# Mutating a minibinder against herring ependymin

Target, ependymin from Clupea harengus: EHQPCRPPPQTHGNLWVTAAKGAPASVGEFNYDSQARKLHFKDDALHVNKTDHLEMLIFFEEGIFYDIDSHNQSCHKKTLQSTYHCLEVPPNATHVTEGYLGSEFIGDQGVRMRKWRKRVPELDGVVTVATTSCGCVTLFATLFTDSNDVLVFNFLDVEMKVKNPLEVFVPPSYCDGVALEEEGDTFFGLFH

Starting design, an 87-residue minibinder: GKTTRQLLDELAQKAIEAYKQSEGKSKDELRAIVKKLVDEFVEELNDDSLQVKWYILFTPDGGAILDVNVFDPGEPDVLNFRLRLKR

The site is a stretch of target β-sheet and its adjoining loops. Binder strands 1 and 2 lay Tyr55, Leu57 and Ile65 against target Trp16 and its neighbours. Binder strand 3 runs past target Phe140, Leu101 and Gln109, while helix 1 rests on target Ile106 in a loop.

Every structure and every effect on binding described here is computed, not measured. Each trial mutates the best design so far, called the baseline, and is compared with it.

Trial 1. Mutating proline 76 to methionine and arginine 84 to phenylalanine, both in strand 3, increases predicted affinity. Pro76 rests against target Arg117, whereas Met76 forms a backbone hydrogen bond to it and reaches target Val126, Phe144 and Thr145. Methionine offers a flexible nonpolar chain and the backbone NH that proline lacks. Phe84 gives up a salt bridge to target Asp157 but keeps the backbone bond to target Gln109. Either mutation could supply the gain, and both enter the baseline.

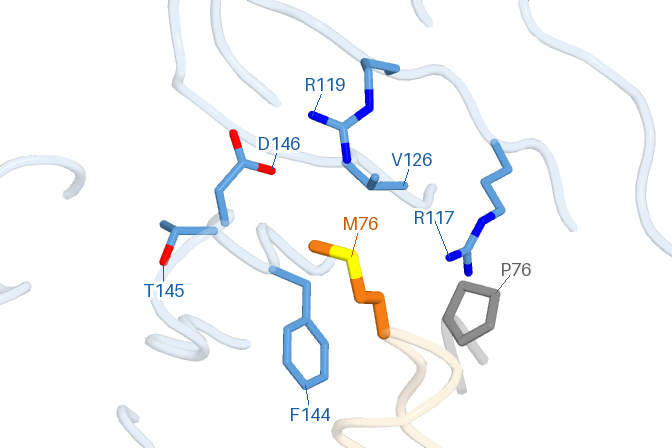
Proline 76 (old side chain, gray, overlaid on the new pose) to methionine (new, orange), with target residues in blue, including Arg117, Val126 and Phe144. In every panel, a dashed line is a polar contact in that particular model; the text goes by what most predictions agree on, which may be fewer bonds.

Trial 2. With isoleucine 16 to phenylalanine and aspartate 77 to tyrosine, predicted affinity decreases sharply. In helix 1, Phe16 touches target Ile106 and Gln109 just as isoleucine does. In strand 3, Tyr77 trades salt bridges with target Lys115 and Arg117 for a glancing contact with Phe144. Lost charge or added bulk may be responsible, and neither mutation is kept.

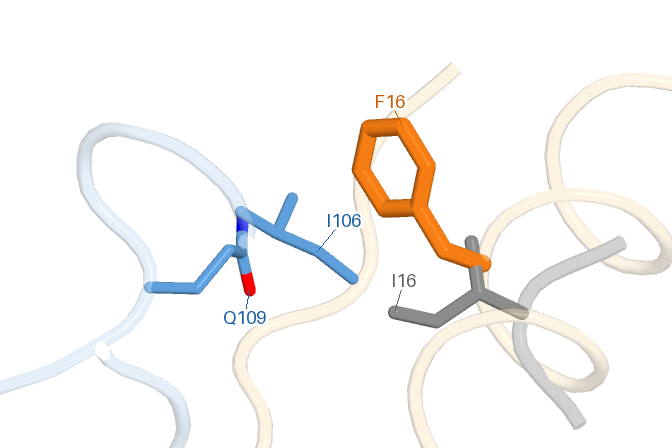
Isoleucine 16 to phenylalanine, beside target Ile106 and Gln109.

Trial 3. Lysine 53 to methionine, together with proline 73 to threonine, makes the design far less likely to bind, by the model. Lys53 in strand 1 hydrogen-bonds to the backbone of target Ala19 and Ala20, while methionine can only nestle against that stretch and target Val152. Loop position 73 hardly meets the target either way, though proline may stiffen the loop usefully. The baseline stands.

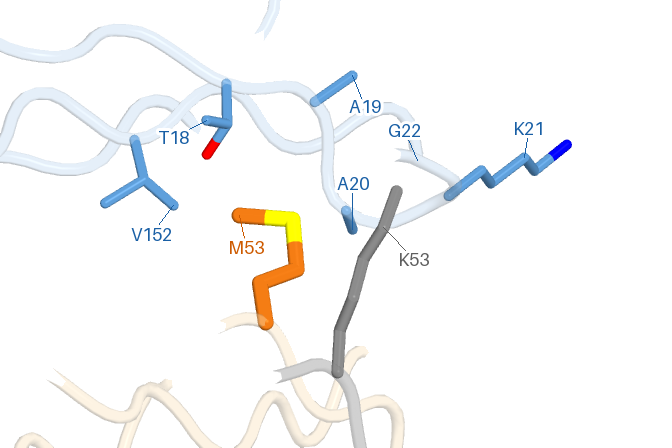
Lysine 53 to methionine, near target Thr18, Ala19, Ala20 and Val152.

Trial 4. Glutamate 75 to tryptophan probably decreases predicted affinity, and is dropped. This loop residue bonds to target Arg117 through its own backbone, so the bond survives. The large ring finds no new partner, and binder Arg5 loses its bond to the backbone of target Tyr100. The local contacts offer no clear explanation.

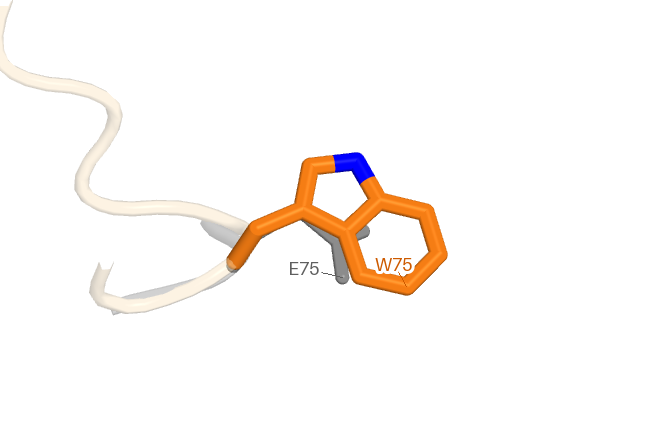
Glutamate 75 to tryptophan, with no target residue near enough to draw.

Trial 5. Combining glutamate 75 to tryptophan, aspartate 77 to tyrosine and phenylalanine 81 to threonine greatly decreases predicted affinity. The binder can no longer be placed reliably, so its new contacts are unknown. The mutations remove the charge that pairs with target Lys115 and Arg117 and the strand 3 ring that covers target Gly102 and Ser103. None is retained.

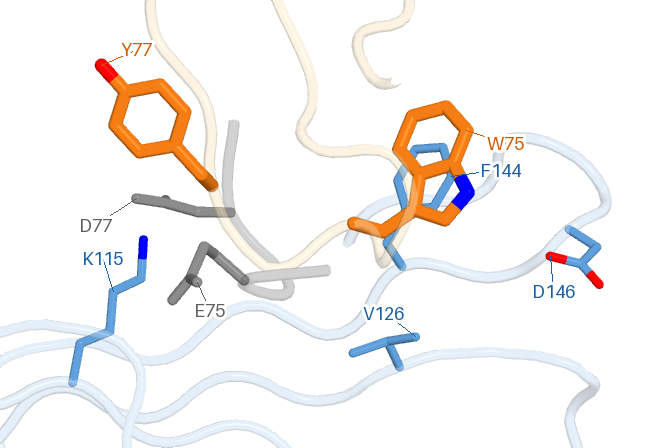
Glutamate 75 to tryptophan and aspartate 77 to tyrosine, with the old binder overlaid on the new pose near target Lys115, Val126 and Phe144.

Trial 6. After aspartate 9 to methionine, methionine 76 to leucine and arginine 82 to glutamine, the design is much less likely to bind, by the model, and is set aside. Again its placement is uncertain. In the baseline, binder Asp9 bonds to target Ser103, and binder Arg82 bonds to target Asn154 and the backbone of Leu139 and Phe155. The shorter, neutral glutamine may fail to sustain arginine's network, but its effect is not isolated.

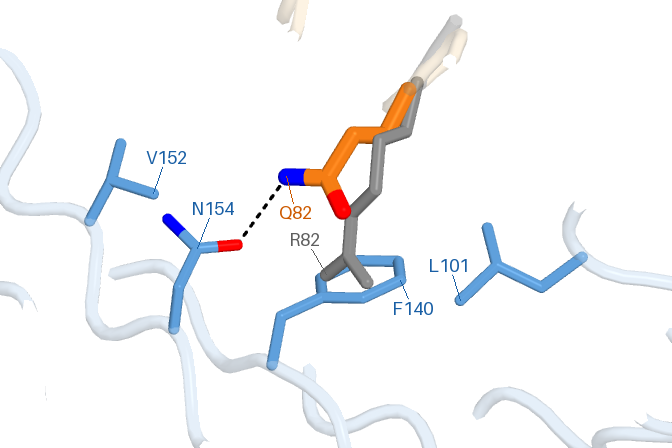
Arginine 82 to glutamine, with the old binder overlaid on the new pose among target Leu101, Phe140, Val152 and Asn154.

Trial 7. Tyrosine 55 to phenylalanine probably leaves the design less likely to bind, by the model. Without its hydroxyl, this strand 1 ring stays on target Trp16 but exchanges Thr18 for Asn154. Binder Ile65 and Asp67 also lose touch with that tryptophan, suggesting that a small deletion can unsettle nearby packing. Tyrosine stays.

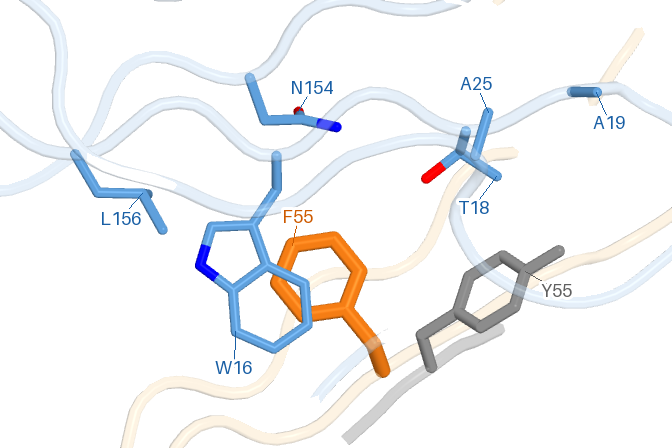
Tyrosine 55 to phenylalanine, near target Trp16, Thr18 and Asn154.

Trial 8. Aspartate 9 to tyrosine and leucine 57 to threonine leave predicted affinity about the same. Tyr9 in helix 1 leans on target Ser103 instead of hydrogen-bonding to it. In strand 1, Thr57 meets target Asp157 in place of leucine's partners Trp16, Val27 and His47. The binder shifts as a whole, perhaps offsetting those losses, and the baseline is unchanged.

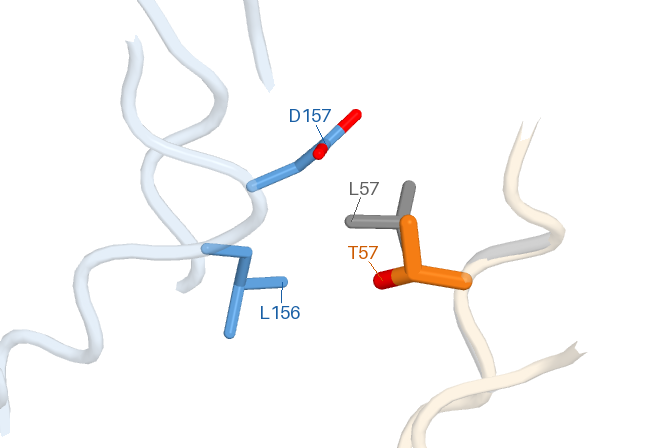
Leucine 57 to threonine, with the old binder overlaid on the new pose by target Leu156 and Asp157.

Trial 9. With tyrosine 55 to methionine and aspartate 77 to glutamine, the design is about as likely to bind, by the model. The binder moves, and Met55 lies against target Trp16, Val27 and Leu156, a nonpolar patch suited to it. Gln77 loses the salt bridges to target Lys115 and Arg117, so these appear dispensable or at least replaceable. Neither mutation is adopted.

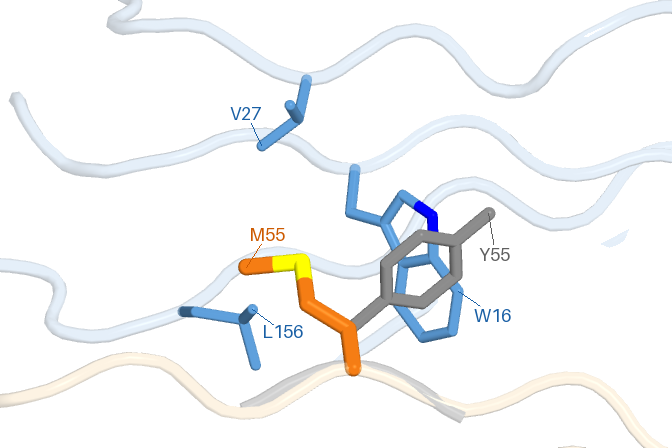
Tyrosine 55 to methionine, with the old binder overlaid on the new pose by target Trp16, Val27 and Leu156.

Trial 10. Phenylalanine 71 to alanine brings a large increase in predicted affinity and joins the baseline. The strand 2 ring touches target Ala20, Val150 and Val152, whereas alanine has no lasting contact, so direct contacts cannot explain the gain. Elsewhere, binder Lys53 picks up target Trp16, and binder Leu57 leaves it for target Asn14. Perhaps the bulky ring keeps the two surfaces from settling together.

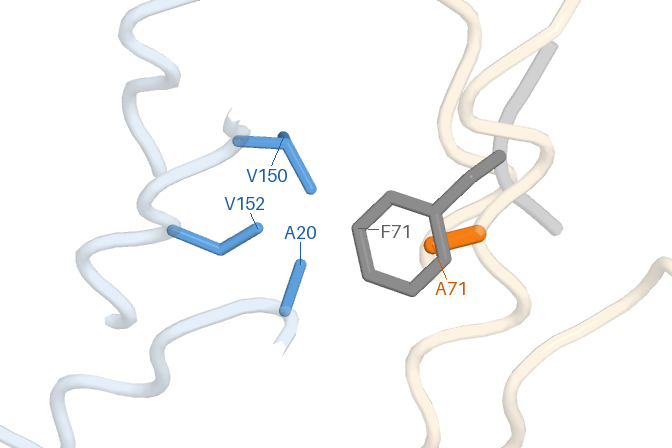
Phenylalanine 71 to alanine, opposite target Ala20, Val150 and Val152.

Trial 11. Isoleucine 16 to tyrosine plus aspartate 77 to leucine decreases predicted affinity steeply, and both are discarded. No dependable bound arrangement emerges. In this baseline Asp77 only grazes target Phe144, so broken salt bridges are an unlikely cause. As in trial 2, a ring facing target Ile106 and Gln109 arrives with a more hydrophobic residue at binder position 77, and either could be at fault.

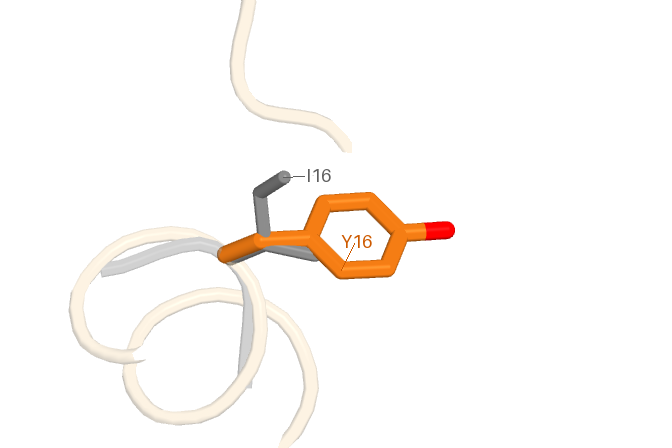
Isoleucine 16 to tyrosine, with the old binder overlaid on the new pose and no target residue close enough to draw.

Trial 12. Alanine 71 to isoleucine, asparagine 80 to alanine and phenylalanine 81 to tyrosine make the design more likely to bind, by the model. Ile71 regains target Ala20 and Val152, plausibly filling the space without a ring's bulk. Ala80 still touches target Phe140, and Tyr81 still covers target Gly102 and Ser103. Binder Arg5 also recovers its bond to the backbone of target Tyr100. The credit cannot be divided, and all three are carried forward.

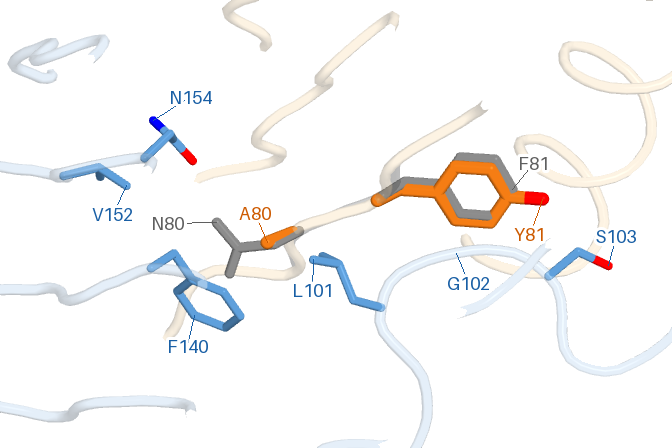
Phenylalanine 81 to tyrosine and asparagine 80 to alanine, near target Gly102, Ser103 and Phe140.

Trial 13. Glutamine 13 to leucine, glycine 74 to aspartate and alanine 80 to valine have little effect on predicted affinity. Leu13 in helix 1 keeps the contact with target Ile106, and loop position 74 still has no steady partner. Val80 reaches target Leu101 as well as Phe140, but the set brings no net benefit and the baseline holds.

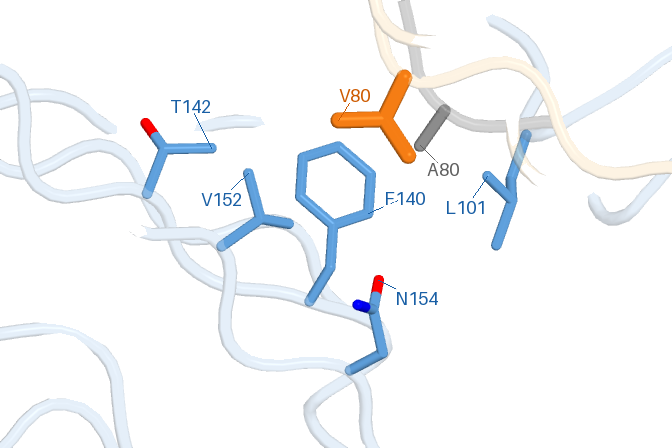
Alanine 80 to valine, near target Leu101, Phe140 and Thr142.

Trial 14. Aspartate 9 to asparagine, alanine 12 to phenylalanine and isoleucine 16 to arginine, all in helix 1, leave predicted affinity essentially level. Asn9 preserves the hydrogen bond to target Ser103, which needs no charge. Phe12, like alanine, only skims target Ile106, and Arg16 rests on that residue instead of target Gln109. Position 16 thus seems to accept a long, flexible chain. None is kept.

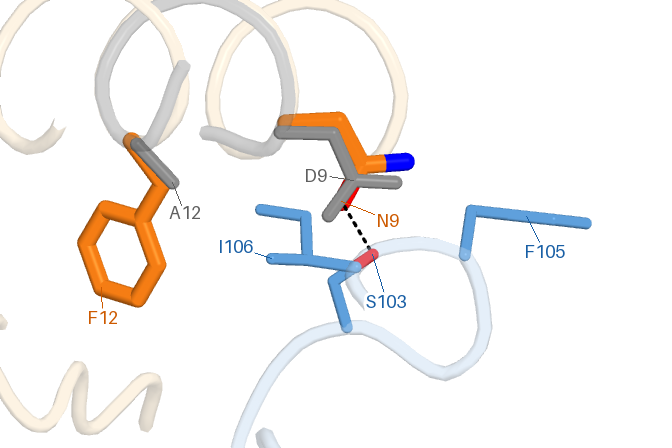
Aspartate 9 to asparagine and alanine 12 to phenylalanine, beside target Ser103, Phe105 and Ile106.

Trial 15. Glutamine 51 to threonine makes no appreciable difference to predicted affinity. Both side chains touch target Ala20 from strand 1, suggesting that this contact does not need glutamine's length. Binder Asp77 regains a salt bridge to target Lys115 without evident benefit. The baseline keeps glutamine.

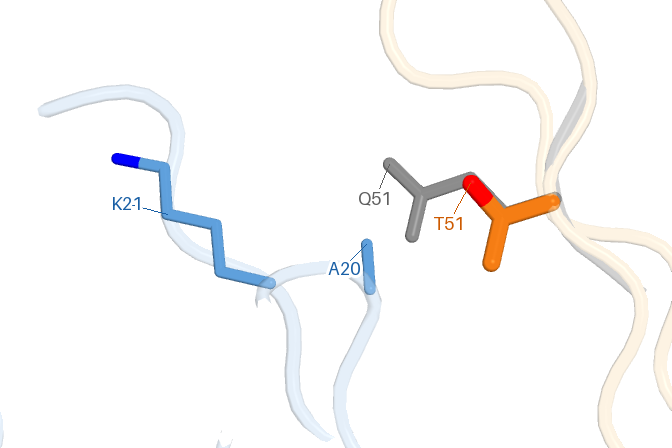
Glutamine 51 to threonine, next to target Ala20 and Lys21.

Trial 16. With glutamine 13 to leucine, tryptophan 54 to proline and tyrosine 55 to phenylalanine, the design is about as likely to bind as the baseline, by the model. Leu13 stays on target Ile106, and position 54 only brushes target Trp16 before and after. Proline often disrupts strands but seems tolerated here. Phe55 keeps target Trp16 and Val27 and adds Leu156, so its probable cost in trial 7 may depend on context. These mutations are not taken up.

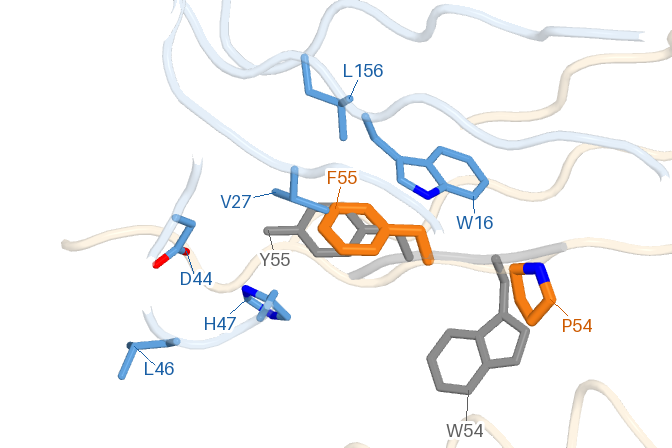
Tyrosine 55 to phenylalanine and tryptophan 54 to proline, near target Trp16, Val27 and Leu156.

Trial 17. Tyrosine 55 to histidine, alanine 80 to asparagine and leucine 83 to isoleucine leave predicted affinity roughly where it is. His55 keeps a ring on target Trp16 and Val27 and adds His47. Asn80 still meets target Phe140, while Ile83 largely withdraws from target Gln109. The result hints that Ala80 is not the main contributor in trial 12. The baseline remains.

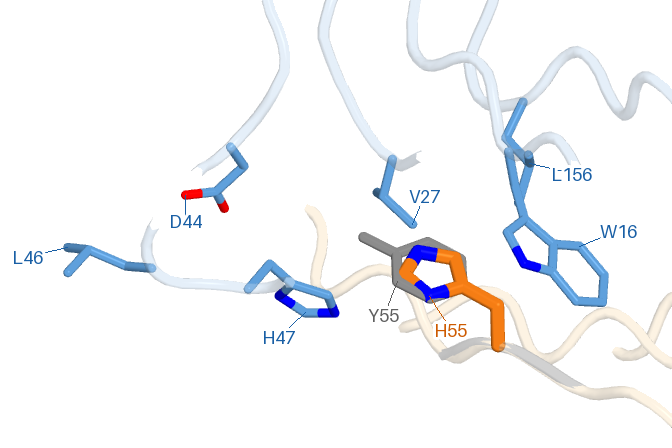
Tyrosine 55 to histidine, near target Trp16, Val27 and His47.

Trial 18. On mutating leucine 57 to asparagine, isoleucine 65 to histidine and phenylalanine 84 to glutamine, predicted affinity decreases. Asn57 and His65 both hydrogen-bond to target Asp157 but abandon the packing against Leu156. Gln84 retains the backbone bond to target Gln109 and loses the ring's contact with Val111. Polar groups must shed water to pair up, so the new bonds may not repay the lost nonpolar contact. The set is rejected.

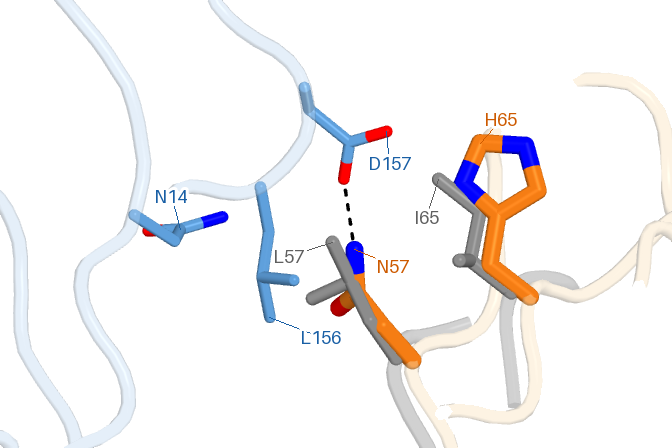
Leucine 57 to asparagine and isoleucine 65 to histidine, by target Asn14, Leu156 and Asp157.

The best design overall comes from trial 12 and is far more likely to bind than the start, by the model, with a confidently predicted interface. It carries phenylalanine 71 to isoleucine, proline 76 to methionine, asparagine 80 to alanine, phenylalanine 81 to tyrosine and arginine 84 to phenylalanine.

Final sequence: GKTTRQLLDELAQKAIEAYKQSEGKSKDELRAIVKKLVDEFVEELNDDSLQVKWYILFTPDGGAILDVNVIDPGEMDVLAYRLFLKR

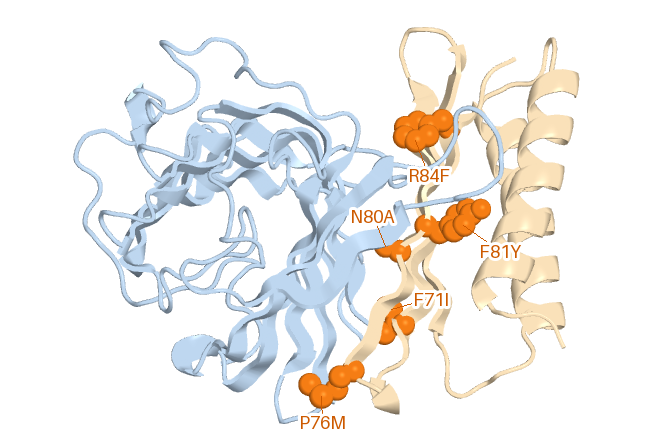
The final complex, with the target in pale blue, the binder in pale orange and side chains that differ from the start as orange spheres.

Against this target, the predictions favor mostly nonpolar side chains of fitting size across the sheet. The clearest lesson is binder position 71, opposite target Ala20 and Val152, where designs with alanine or isoleucine outdo those with phenylalanine. Binder Leu57 and Ile65 cover target Leu156, and binder Met76 and Val78 cover target Phe144. Further along strand 3, the favored design sets rings at 81 and 84 against target Gly102 and Val111 respectively. Binder position 55 consistently lies on target Trp16, where tyrosine serves and methionine, phenylalanine or histidine is tolerated in combination with other mutations.

Around this packing, the predictions favor keeping binder Arg82 bonded to the target backbone, along with Lys53 and Pro73, although each is changed only alongside other residues. Binder positions 9, 13, 51 and 80 are more forgiving. The changes to avoid are an aromatic residue at 16 paired with a hydrophobic one at 77, polar replacements at 57, 65 and 84 together, and probably tryptophan at 75.